# Shaping a minibinder against pantothenate synthetase

The target, pantothenate synthetase from Flavobacteriales: MKLQKYKKKIDKTKNTVALPRIRYKMKVVETISNLNTELLKHSNKSIGFVPTMGSLHDGHLSLINYAQLKSEIVIVSIFVNPTQFNDPNDFKNYPSNHKNDLDKLSNEKVDIVFIPKSVNEIYASEKPLKIRLDGIDKVMEGKHRKGHFDGVIRVVSLLFSIVRPQFAFFGEKDYQQLLIIKSIAKEHFKSIEVIGCPTKRDKNGLALSSRNLLLNEDDQKKAINLIKILKHCKSLFNNYDNTKLEKDFFEKLKDFSIPEYFEIREISCLKRVEDKTTKQRAFIAAKIGNIRLIDNIELN

The starting binder, 81 residues long: MSEESRRVIKRLGRLIIEGRELEALEVLLAFARARGLDELAALVAEDDWSDMTEEDRAVLKDLWREVFRIVREEERRRAAS

The target site spans a lysine-rich N-terminal helix carrying Tyr6, a second helix bearing Asn65, Tyr66, Leu69 and Lys70, and patches around Glu108 and Pro198. Every structure and effect on binding here comes from a computational model's assessment, not from measurement. Each variant is built from and compared with the template, the best design so far.

## 1. Positions 10, 47, 61 and 73

The binder receives arginine in place of Lys10, glutamate in place of Asp47, methionine in place of Lys61 and tryptophan in place of Glu73. Its predicted grip loosens greatly. In the template, Asp47 pairs with target Lys5, and Lys61 with target Glu108. Disturbing these salt bridges may matter, but the variant cannot be placed reliably, and no replacement can be singled out.

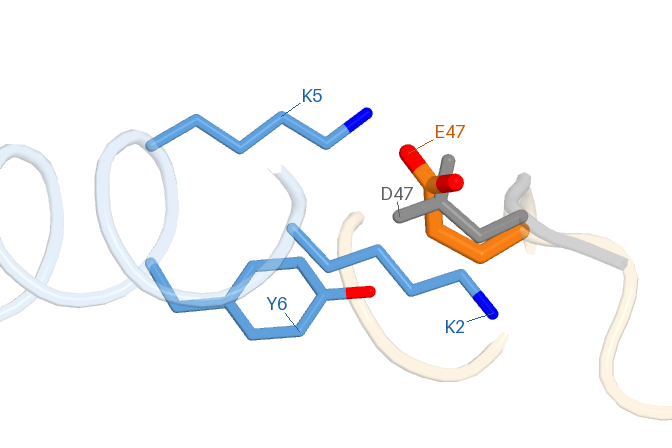
Glutamate (orange) in place of Asp47 (gray), overlaid on the template's pose, with target Lys2, Lys5 and Tyr6 in blue. Only one of the repeated predictions is pictured each time, with dashes for its possible hydrogen bonds; the discussion ignores those that don't recur across predictions.

## 2. Position 61

For valine in place of Lys61, the prediction is a large setback. Lys61 lies against target Asn65 and pairs with target Glu108. Short, uncharged valine cannot supply that salt bridge, which may explain why no dependable binding arrangement emerges.

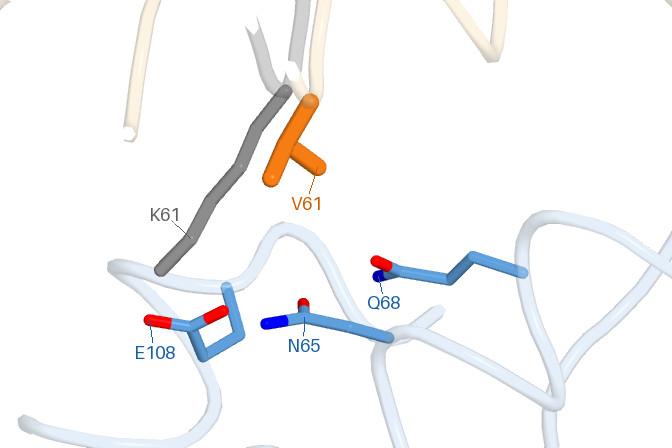
Valine in place of Lys61, with target Asn65, Gln68 and Glu108.

## 3. Position 10

Methionine in place of Lys10 has a strongly unfavorable computed effect on binding. Lys10 only grazes target Tyr66, and the variant's placement is uncertain, so the contacts leave this drop unexplained.

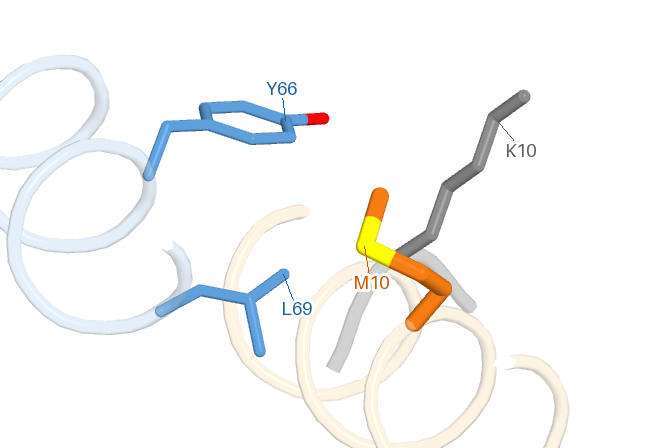
Methionine in place of Lys10, with target Tyr66 and Leu69.

## 4. Position 10

Consider aspartate in place of Lys10, which greatly improves predicted binding. Where lysine made little contact, aspartate hydrogen-bonds to target Tyr66 and forms a salt bridge with target Lys70. Since neutral methionine fares badly, the benefit probably comes from adding a carboxylate more than from removing a positive charge. Binder Arg6 also gains a pairing with target Glu193, though it approaches the like-charged target Lys70. This variant becomes the template.

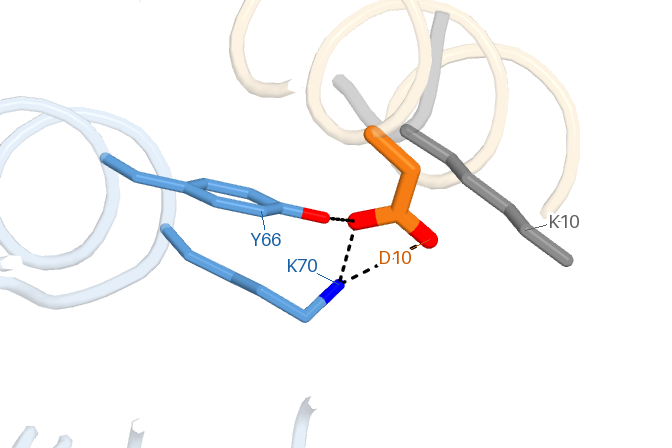
Aspartate in place of Lys10, with target Tyr66 and Lys70.

## 5. Position 61

If you put valine in place of Lys61 in this new template, predicted binding falls sharply. Valine merely brushes target Asn65 and Gln68, and the bridge to target Glu108 disappears. Binder Asp10 apparently cannot make up for that loss.

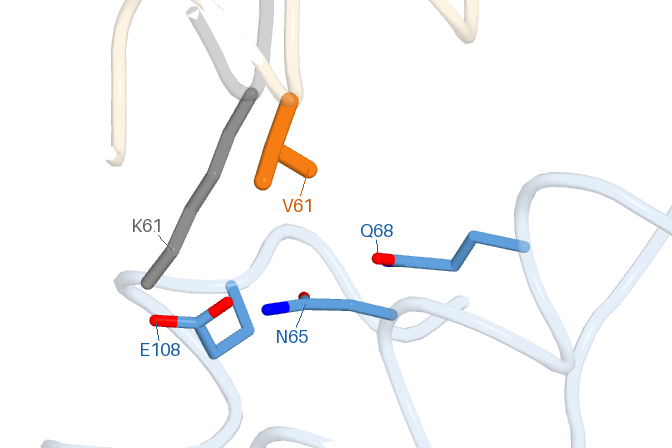
Valine in place of Lys61, with target Asn65, Gln68 and Glu108.

## 6. Position 58

Should arginine stand in place of Ala58, recognition of the target is expected to stay about the same. Neither side chain makes a lasting contact here, while binder Glu66 loses a salt bridge to target Arg21. The template keeps alanine.

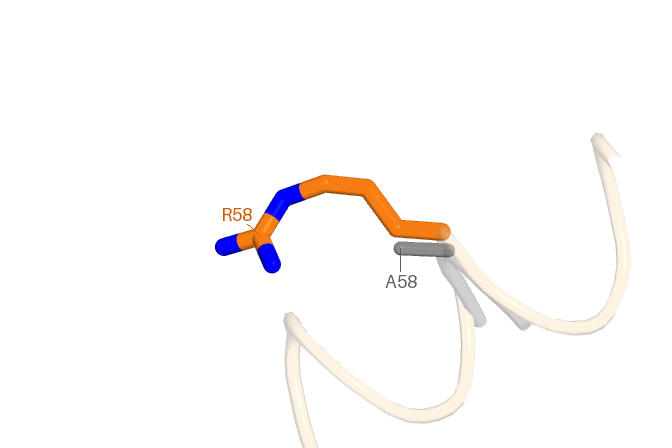
Arginine in place of Ala58, with no target residue near enough to draw.

## 7. Position 47

The binder takes phenylalanine in place of Asp47, and its modelled grip loosens. Aspartate rests on target Lys2, pairs with target Lys5 and hydrogen-bonds to target Tyr6; phenylalanine offers only packing against that tyrosine. The binder also shifts, and its Glu39 and Leu40 lose contacts. The polar links may help hold this region in register.

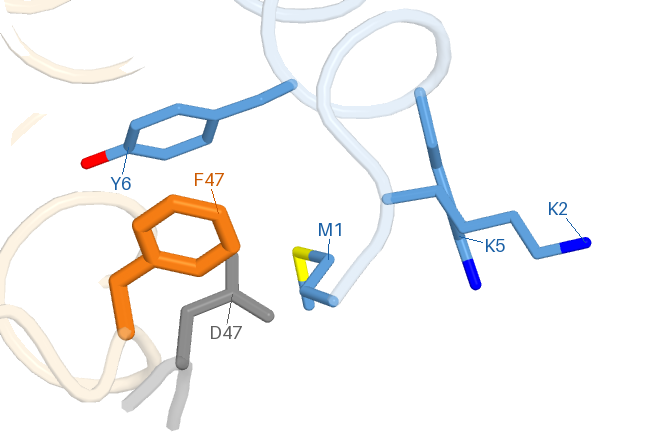
Phenylalanine in place of Asp47, with target Met1, Lys2, Lys5 and Tyr6.

## 8. Positions 13, 21 and 49

For serine in place of Gly13, tyrosine in place of Glu21 and phenylalanine in place of Trp49, the computed verdict is a major setback. Phenylalanine keeps tryptophan's contacts with target Lys2 and Tyr6, and tyrosine skims target Lys200. Serine settles against target Tyr66, which loses its hydrogen bond to binder Asp10. Crowding there is plausible, but this variant does not isolate it.

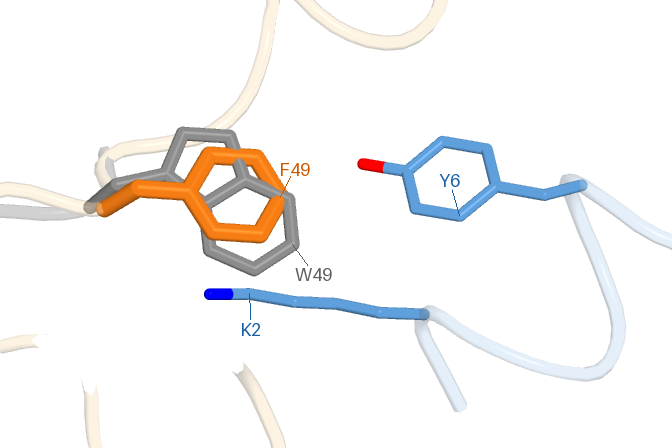
Phenylalanine in place of Trp49, with target Lys2 and Tyr6.

## 9. Position 17

Methionine in place of Ile17 has an unfavorable predicted effect on binding. It still meets target Tyr66, Cys197 and Pro198, but loses packing against target Ser62 and a backbone hydrogen bond to target Lys200. Branched isoleucine seems to fit this patch better than a flexible chain.

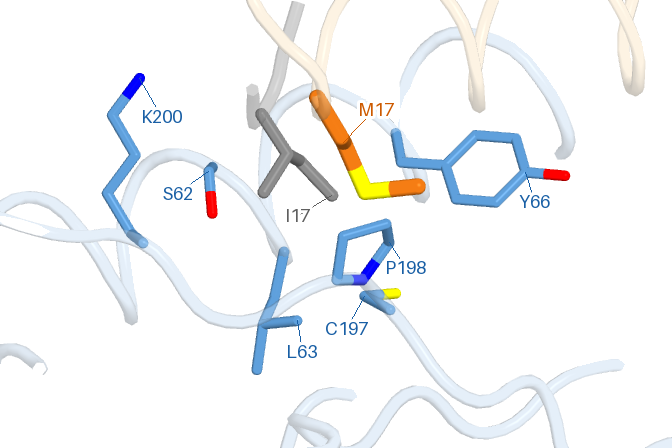
Methionine in place of Ile17, with target Ser62, Tyr66, Cys197, Pro198 and Lys200.

## 10. Positions 16, 47 and 48

Consider valine in place of Ile16, threonine in place of Asp47 and leucine in place of Asp48, which together greatly worsen predicted binding. In the template, Ile16 hardly reaches the target, whereas both aspartates engage its N-terminal helix. Removing their charges beside target Lys2 and Lys5 may be costly, though there is no trustworthy structure to check this against.

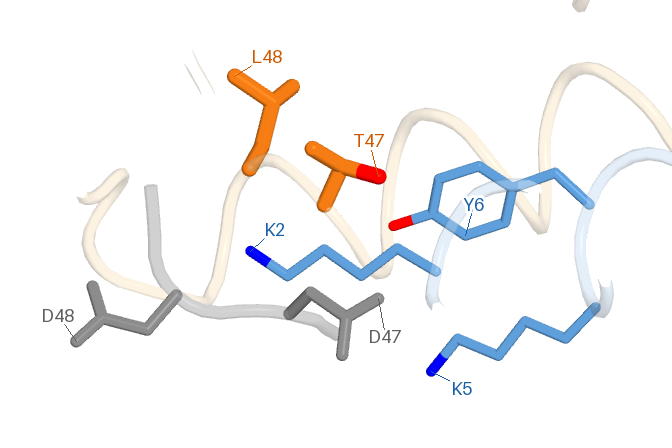
Threonine and leucine in place of Asp47 and Asp48, overlaid on the template's pose, with target Lys2, Lys5 and Tyr6.

## 11. Positions 49, 69 and 72

If you put lysine in place of Trp49, aspartate in place of Arg69 and lysine in place of Arg72, computed binding drops steeply. No reliable arrangement is found. Aspartate could relieve repulsion from target Arg21, but the other replacements endanger tryptophan's packing against target Lys2 and Tyr6 and binder Arg72's hydrogen bond to the backbone of target Leu69.

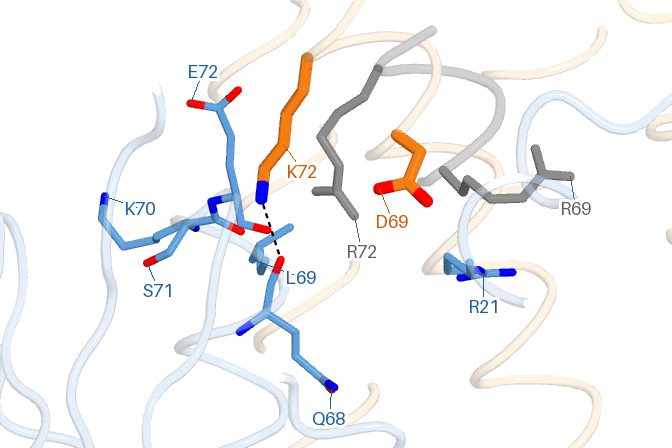
Lysine in place of Arg72 and aspartate in place of Arg69, with target Arg21, Leu69 and Glu72.

## 12. Positions 43, 59 and 64

Should the binder carry glutamate in place of Leu43, glutamate in place of Val59 and methionine in place of Trp64, recognition is predicted to improve. Binder Glu43 keeps leucine's packing partners and adds a salt bridge to target Lys5. Binder Glu59 trades packing against target Leu3 and Tyr6 for hydrogen bonds to the backbone of target Met1 and Lys2. Methionine, like tryptophan, covers target Leu69. The new polar links may outweigh losses nearby, including binder Glu39's bridge to target Lys9. All three replacements enter the template, their separate contributions unknown.

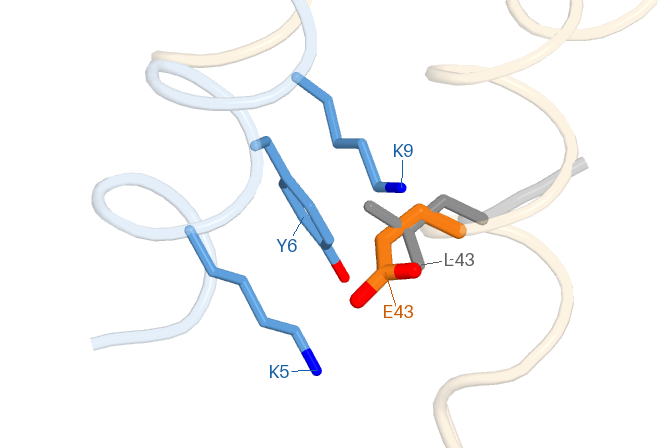
Glutamate in place of Leu43, with target Lys5, Tyr6 and Lys9.

## 13. Positions 9, 17, 43 and 61

The binder is altered with alanine in place of both Ile9 and Ile17, leucine in place of Glu43 and tyrosine in place of Lys61. Its predicted hold weakens greatly. Binder Ala9 still meets target Leu69 and Lys70, but Ala17 retains only target Pro198. Positions 43 and 61 lose their bridges to target Lys5 and Glu108. These losses probably add up.

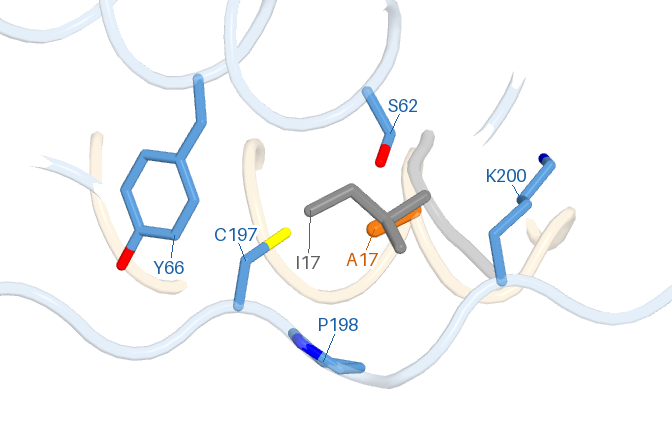
Alanine in place of Ile17, with target Ser62, Tyr66, Cys197, Pro198 and Lys200.

## 14. Positions 9, 49 and 64

For phenylalanine in place of Ile9, asparagine in place of Trp49 and arginine in place of Met64, the forecast is a severe setback. Asparagine loses steady contact with the target, and arginine scarcely reaches target Leu69. Phenylalanine spreads onto target Tyr66, while binder Asp10 loses its links to target Tyr66 and Lys70. The ring may displace the aspartate, although any of the replacements could contribute.

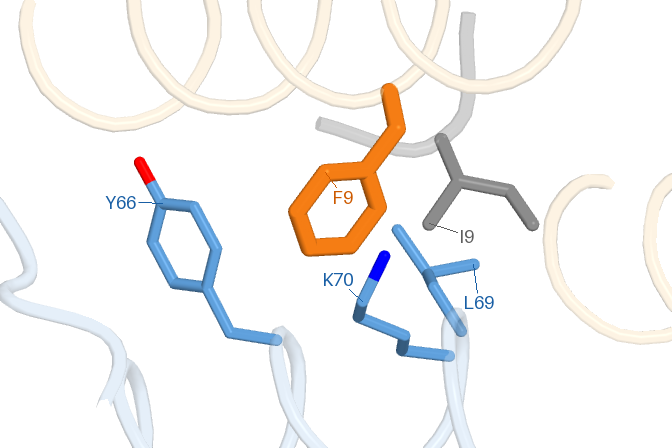
Phenylalanine in place of Ile9, with target Tyr66, Leu69 and Lys70.

## 15. Positions 9, 40, 43 and 74

Valine in place of Ile9, phenylalanine in place of Leu40, isoleucine in place of Glu43 and tyrosine in place of Glu74 have an unfavorable modelled effect on binding. The first three keep their packing partners, and position 74 stays peripheral. The cost may be polar: position 43 loses its bridge to target Lys5, binder Glu59 its hydrogen bond to target Lys2, and binder Lys61 its bridge to target Glu108.

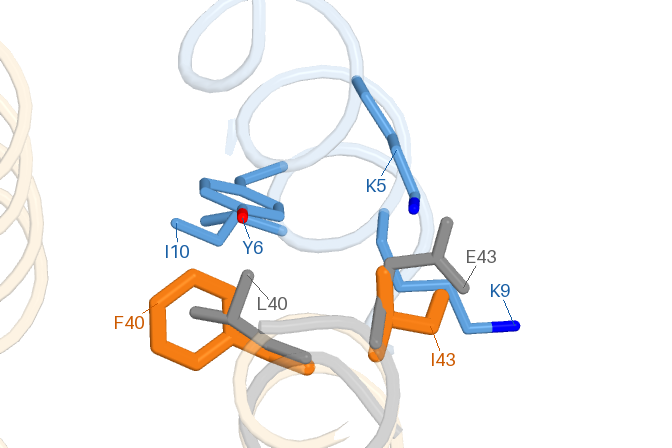
Isoleucine in place of Glu43 and phenylalanine in place of Leu40, with target Lys5, Tyr6, Lys9 and Ile10.

## 16. Positions 21, 43, 58 and 61

Consider tyrosine in place of Glu21, leucine in place of Glu43, arginine in place of Ala58 and valine in place of Lys61, which together improve predicted binding. Tyrosine only brushes target Lys200. Leucine gives up the bridge to target Lys5 and lies against target Tyr6, Lys9 and Ile10. Valine retains packing against target Asn65, while arginine now meets target Asn107 and pairs with target Glu108.

Alone on earlier templates, Val61 is very harmful and Arg58 neutral. Arginine plausibly takes over lysine's salt bridge, making valine tolerable, though the pair is never tested by itself. All four replacements are kept.

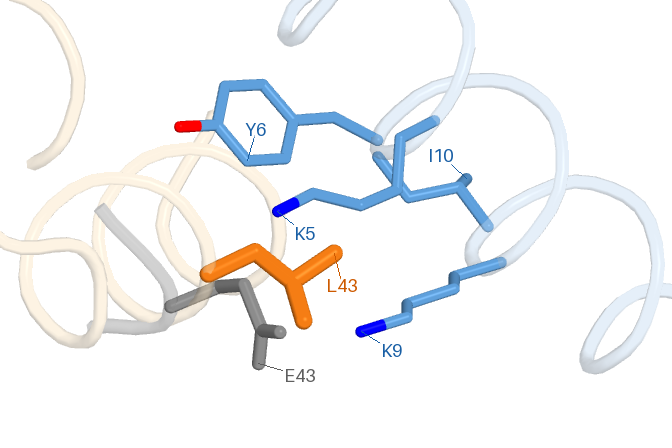
Leucine in place of Glu43, with target Lys5, Tyr6, Lys9 and Ile10.

## What this target wants

Variant 16 is the best overall, with far better predicted binding than the start: MSEESRRVIDRLGRLIIEGRYLEALEVLLAFARARGLDELAALVAEDDWSDMTEEDRRELVDLMREVFRIVREEERRRAAS

It differs from the start by Asp10, Tyr21, Arg58, Glu59, Val61 and Met64.

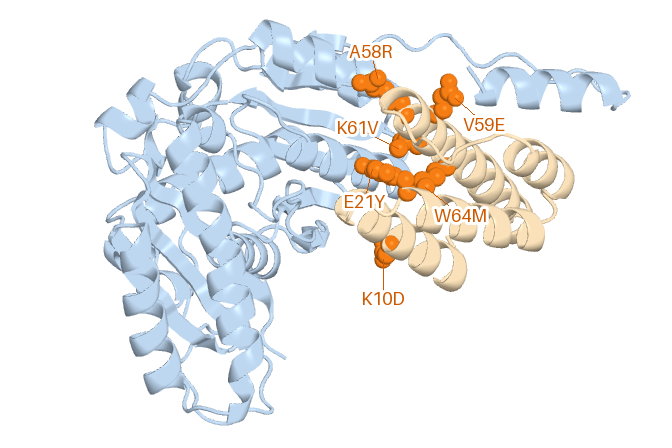
The final complex, with the target pale blue, the binder pale orange and side chains that differ from the start as orange spheres.

The predictions favor acidic binder residues facing the target's lysines: Asp10 at target Tyr66 and Lys70, and Asp47, Asp56 and Glu59 along the target's N-terminus. They also favor a positive partner for target Glu108, supplied by binder Lys61 or, in the final design, Arg57 and Arg58.

For packing, the favored binder sets branched Ile17 by target Pro198, Ile9 and Met64 on target Leu69, Leu40 on target Tyr6, and Trp49 on target Lys2. Position 43 accepts leucine or glutamate, depending on its company. The predictions argue against removing the charge at binder position 47, swapping Ile17 for methionine, adding bulk at positions 9 or 13 that may disturb Asp10, and leaving target Glu108 unpaired.